# Reading nanobody mutations against a Gnk2-homologous domain

A tryptophan on a loop is the landmark of this site on a Gnk2-homologous domain-containing protein from Myrtoideae. All structures and binding effects here come from a computer model's assessment of the interface, not from measurement.

Target: MATFQRIATIASAIFFTFHVARGKPDTTLVAKVCNGAKYSPWSTYDYNIGQVLDCLFDFTADSGFNKYCQSTGDDNKCYGHAACNGAISHSDCTTCLREAWKYIFDGCIYSIGAQVQLKDCRIRYEQYPFTE

Starting nanobody (VHH): QVQLVESGGGLVQAGDSLRVSCAGSGFTSSIRRVGWFRQAPGKEREFVASITRHGFTYYADSVRGRFTISRDNAESMMYLQMNSLKPEDTAVYYCAAQLRDSEYSPGTEAYAYWGQGTQVTVSS

Predicted complex (target, then binder):
Amino acid sequence: MATFQRIATIASAIFFTFHVARGKPDTTLVAKVCNGAKYSPWSTYDYNIGQVLDCLFDFTADSGFNKYCQSTGDDNKCYGHAACNGAISHSDCTTCLREAWKYIFDGCIYSIGAQVQLKDCRIRYEQYPFTE
Amino acid sequence: QVQLVESGGGLVQAGDSLRVSCAGSGFTSSIRRVGWFRQAPGKEREFVASITRHGFTYYADSVRGRFTISRDNAESMMYLQMNSLKPEDTAVYYCAAQLRDSEYSPGTEAYAYWGQGTQVTVSS
Repeated sequence: MATFQRIATIASAIFFTFHVARGKPDTTLVAKVCNGAKYSPWSTYDYNIGQVLDCLFDFTADSGFNKYCQSTGDDNKCYGHAACNGAISHSDCTTCLREAWKYIFDGCIYSIGAQVQLKDCRIRYEQYPFTE
Repeated sequence: QVQLVESGGGLVQAGDSLRVSCAGSGFTSSIRRVGWFRQAPGKEREFVASITRHGFTYYADSVRGRFTISRDNAESMMYLQMNSLKPEDTAVYYCAAQLRDSEYSPGTEAYAYWGQGTQVTVSS
């Protein structure tokens, strides 16, 4: 009776401590760069950014925390890259990338290219292929 | 087949609020984004607001701060809460959706499924 209760209590404490010790991703803004040129909402390029963003959010963590994506087809292609700190969880990587995109959305709205570096992740998209 | 049905339009006075809804059915894949467009008589259809599958919202400058788009994935519903309505907001409001598995080359109207519209009239 007592031994079973203490085992259950220890398991709960370990589980709770594990959650606290991992913490949330560090989304502190380090740098943001926006292209001054703009695209139109629901244009072809806007759709292509959406394809790249879906790919980066869906696959960066599962691709070794480093992923290049590009839109399909040959018209107004978008090219993107995302990376996360290898020490955070897969879900924290995705959370960090969502916060990075929020900085682009809030500060580089409709920019044809932009990049954001947060403490634990970065995201970039351009109208041209690139490596970094 | 994908169907979108708008509701909630009507006649209101300037300064009033109104919420329009869009009910979707027949989706064969996940939605990339949903949005609202509007068209006043004699004018081109213009973008109003959209929300992506990741929760990012876009607004036309003319409605930013007054309109709020949201969605309820469990019920396949999308909403546009319109506050502080002005006579220039008078239009037919169309709901639109884009799916992730579209085979079309990119282009705004080629990708979107459209509802038939709901009339919003704002009197002074």

Numbering is sequential along each chain, not by an antibody scheme. At the start, the tryptophan, target W42, sits among binder R33, F37, F47, S50, A96 and Q98. Each variant is built from, and compared with, the best design so far, called the reference.

## H to R at position 54, Y to Q at position 58

Predicted binding is sharply reduced by this CDR2 pair. In the reference, binder H54 hydrogen-bonds to target D54 and R98 and rests on target F57, while binder Y58 lies against target F105 and Y110. The variant has no reliable pose. Arginine may be repelled by target R98, and glutamine gives up aromatic packing, but their effects cannot be separated.

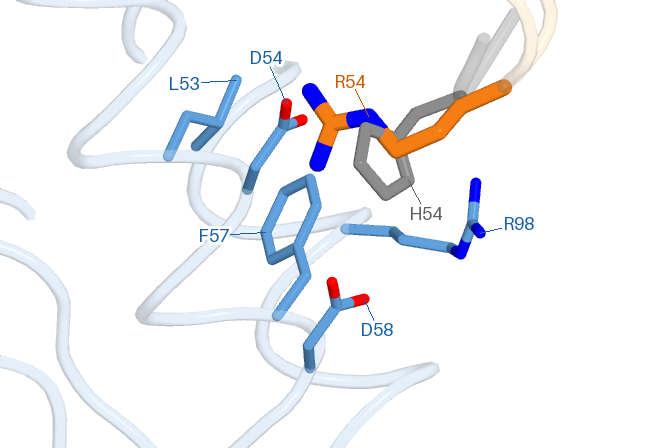
H to R at position 54, overlaid on the reference pose, with the old side chain gray, the new one orange and target L53, D54, F57, D58 and R98 blue. Dashes in these pictures mark polar contacts in a single prediction; the text follows the consensus of the predictions, so the two can differ.

## L to I at position 99, S to Y at position 102

These CDR3 mutations leave predicted binding essentially unchanged, and neither is kept. Both original residues only graze target Y47. Binder I99 gains a backbone hydrogen bond to it, and Y102 brushes target Q51, D58, F59 and T72. Elsewhere, binder D101 gains a backbone hydrogen bond to target Q51, while binder F56 leaves target R98, so small changes may cancel.

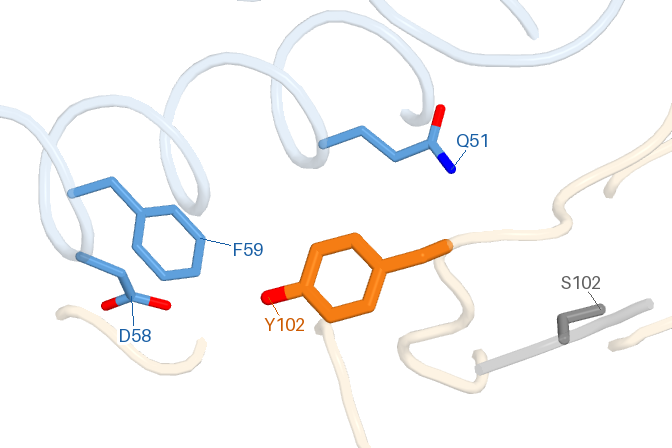
S to Y at position 102 near target Q51, D58 and F59, with the old binder overlaid on the new pose.

## F to W at position 56, P to N at position 106

Computed binding goes down steeply. Binder F56, in CDR2, normally nestles against target F57, R98, W101 and K102, whereas P106, in CDR3, has no steady contact. Tryptophan may be too large for that helical surface, but with two mutations and no dependable pose, this is tentative.

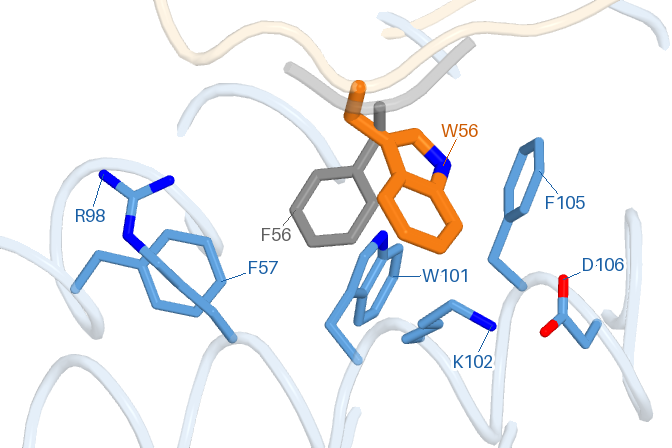
F to W at position 56, overlaid on the reference pose, near target F57, R98, W101 and K102.

## S to R at position 50

This CDR2 mutation greatly reduces predicted binding. Binder S50 packs against target W42; arginine trades that contact for a salt bridge to target D46. Binder R33 and R53 also gain contacts, so the list looks respectable. Perhaps a charge pair cannot repay lost packing on the tryptophan in this background.

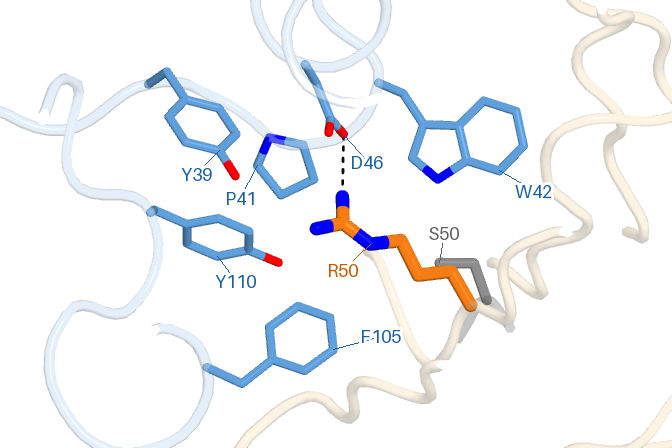
S to R at position 50, with target Y39, P41, W42 and D46.

## R to Q at position 33, Y to F at position 111

Together these send computed binding far down, leaving no trustworthy pose. In the reference, binder R33 (CDR1) lies on target W42 and forms a salt bridge with target D46, and binder Y111 (CDR3) meets target Y47. Phenylalanine keeps the ring, so the lost charge is the likelier culprit, though this pair cannot establish that.

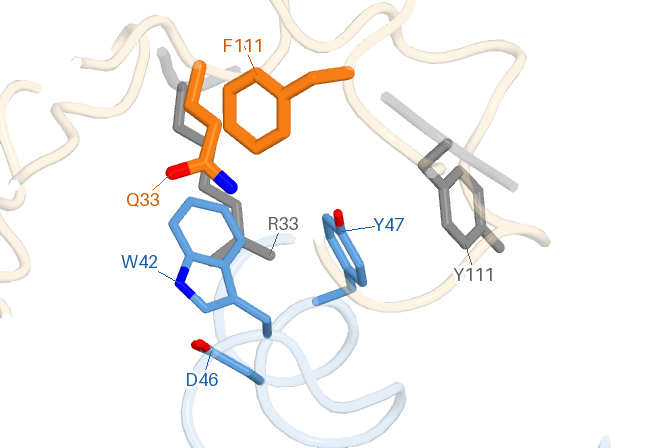
R to Q at position 33 and Y to F at position 111, with target W42, D46 and Y47.

## H to L at position 54

Predicted binding is heavily reduced, and the binder cannot be placed with confidence. Leucine could offer target F57 a hydrophobic surface, but its side chain cannot replace histidine's hydrogen bonds to target D54 and R98. The spot seems to favor a compact polar ring, which also fits the earlier arginine variant.

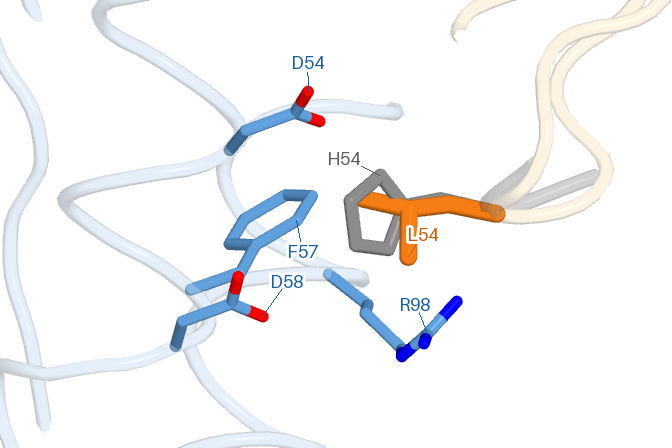
H to L at position 54, overlaid on the reference pose, near target D54, F57, D58 and R98.

## T to I at position 108

Computed binding goes down a long way with this CDR3 mutation. Binder T108 sits against target S43, and the variant has no reliable pose. A larger, nonpolar side chain plausibly suits that small polar neighbor poorly.

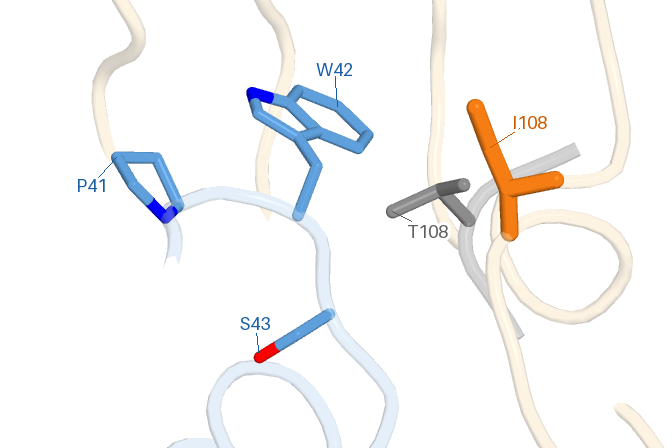
T to I at position 108, with target P41, W42 and S43.

## A to V at position 96

Predicted binding is improved, and this variant becomes the reference. Both alanine and valine pack against target W42 from the base of CDR3. The partner stays the same, so valine's two extra carbons probably fill the space beside the ring more fully.

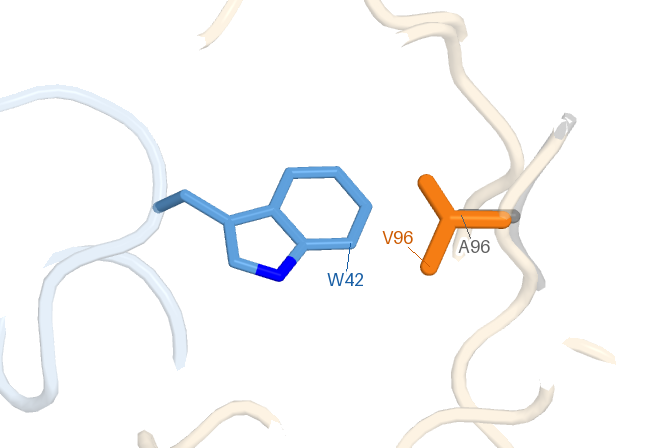
A to V at position 96, beside target W42.

## R to Y at position 33, Y to I at position 58

The pair strongly reduces predicted binding and leaves the pose uncertain. Tyrosine cannot reproduce the salt bridge from binder R33 to target D46. Binder Y58, which in this reference hydrogen-bonds to target W101 and contacts target F105, I109 and Y110, loses its ring and hydroxyl. Either loss could be responsible.

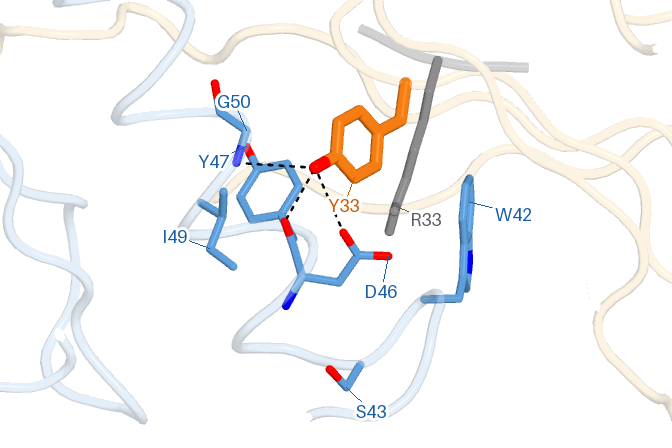
R to Y at position 33, with target W42, S43, D46 and Y47.

## E to W at position 109

Here computed binding goes down sharply. Binder E109, in CDR3, has no steady target partner, while tryptophan reaches target T44. That added contact does not explain the drop; an effect on the loop's shape is one possibility.

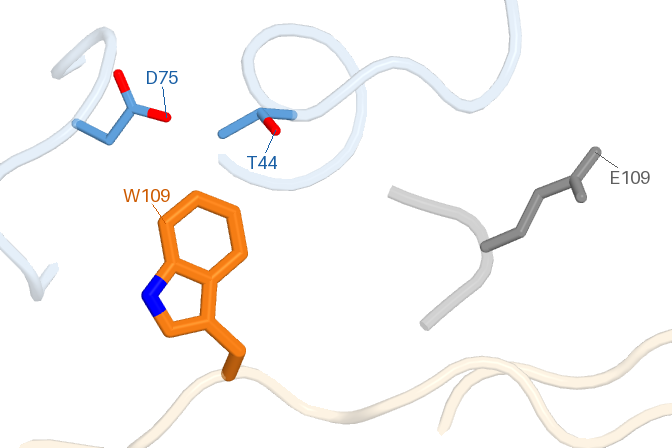
E to W at position 109 near target T44 and D75, with the old binder overlaid on the new pose.

## S to R at position 50, P to N at position 106

Computed binding goes up, and both mutations join V96 in the reference. This time binder R50 forms the salt bridge to target D46 while keeping contact with target W42. Position 106 merely shifts from grazing target T44 to grazing target D75. Binder R33 gains contacts with target S43 and Y47, binder Y58 moves its hydrogen bond from target W101 to the backbone of target Y39, and binder R53 and F56 lose target D58 and F57, respectively.

Both mutations appeared earlier in variants that fared much worse. V96, the removal of proline, or both may let the arginine settle differently; no variant separates these explanations.

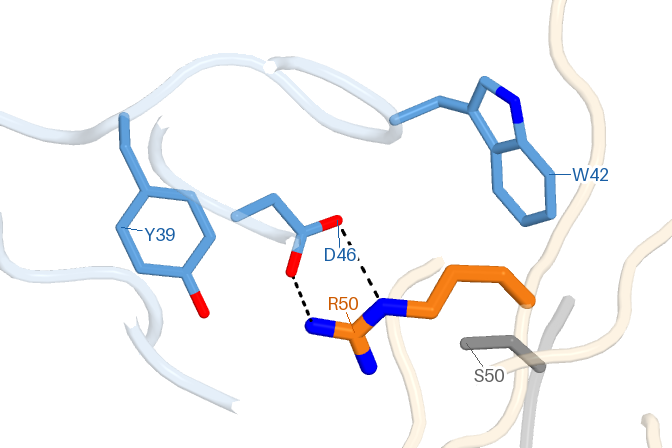
S to R at position 50, with target Y39, W42 and D46.

## V to K at position 96, S to N at position 102

Predicted binding is improved, so both are carried forward. Binder K96 packs against target W42 as valine does, while position 102 has no steady contact before or after. Binder L99 loses a backbone hydrogen bond to target Y47. Lysine can lay its carbon chain along an indole and offer the ring a positive charge, which may help here.

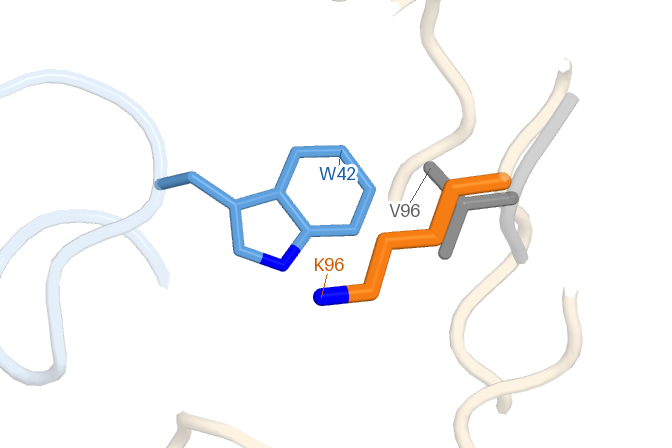
V to K at position 96, beside target W42.

## N to S at position 102

Restoring serine leaves predicted binding about unchanged, and the reference keeps N102. Neither residue steadily touches the target. Because this variant retains K96, it points to the lysine as the source of the preceding gain.

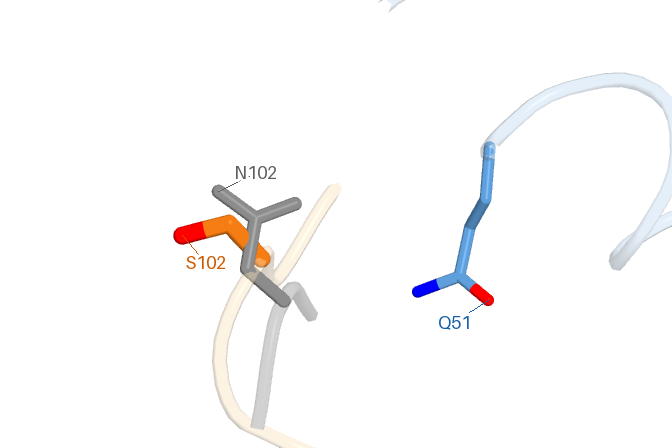
N to S at position 102, with target Q51.

## K to A at position 96, E to W at position 109

Predicted binding is greatly reduced, with no dependable pose. Alanine removes most of the side chain lying against target W42, and tryptophan replaces a glutamate with no steady contact. W109 was already very costly alone, so the drop cannot be assigned to position 96.

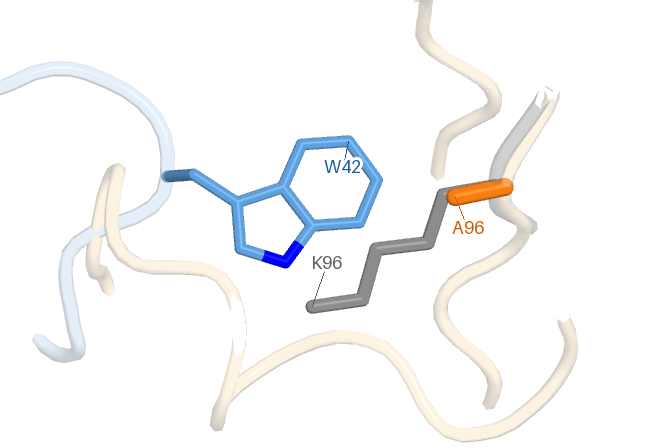
K to A at position 96, overlaid on the reference pose, beside target W42.

## R to Q at position 33

On its own, this mutation brings computed binding down. Binder R33 contacts target W42 and Y47, hydrogen-bonds to the backbone of target S43 and pairs with target D46. Glutamine retains only the W42 contact, suggesting that arginine's reach and charge both matter.

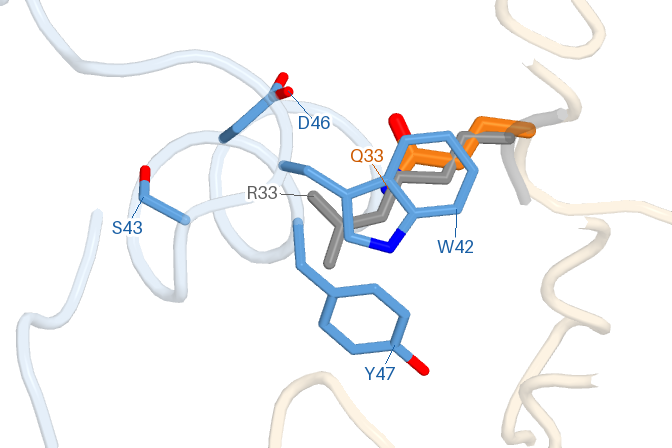
R to Q at position 33, with target W42, S43, D46 and Y47.

## The resulting design and the target's preferences

The best design carries S to R at position 50, A to K at position 96, S to N at position 102 and P to N at position 106. Its predicted binding is greatly improved over the start, and its interface is modelled with confidence.

Final sequence: QVQLVESGGGLVQAGDSLRVSCAGSGFTSSIRRVGWFRQAPGKEREFVARITRHGFTYYADSVRGRFTISRDNAESMMYLQMNSLKPEDTAVYYCKAQLRDNEYSNGTEAYAYWGQGTQVTVSS

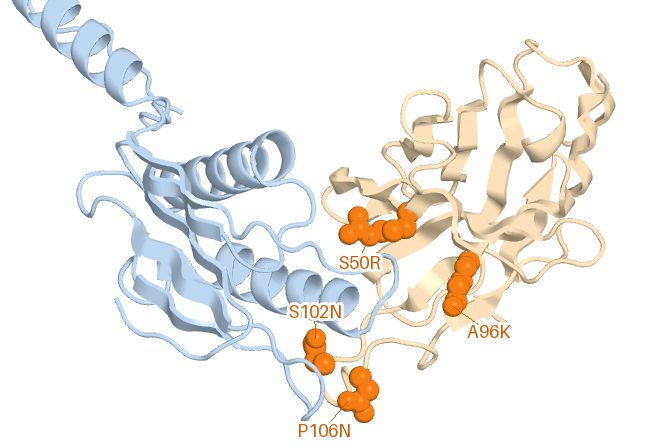
The whole final complex, with the target pale blue, the binder pale orange and side chains that differ from the start as orange spheres.

The predictions favor surrounding target W42 with aromatic rings, from binder F37 and F47, and long positive side chains at binder positions 33, 50 and 96. Binder R33 and R50 also pair with target D46, although R50 is favored only in designs that also carry N106 and a larger residue at 96.

Along the helices, the predictions favor a polar ring at binder position 54, bridging target D54 and R98. Binder R32, R53 and R100 also pair with target D54, but are never varied. The best design keeps binder F56 against target W101, K102 and F105, and binder Y58 against target Y39 to P41 and Y110; support for both comes only from paired mutations.

Binder positions 99 and 102 appear tolerant of the changes tried. The predictions disfavor removing the charge at binder position 33, putting leucine at 54 or isoleucine at 108, and adding tryptophan at 109, even though it makes a new contact.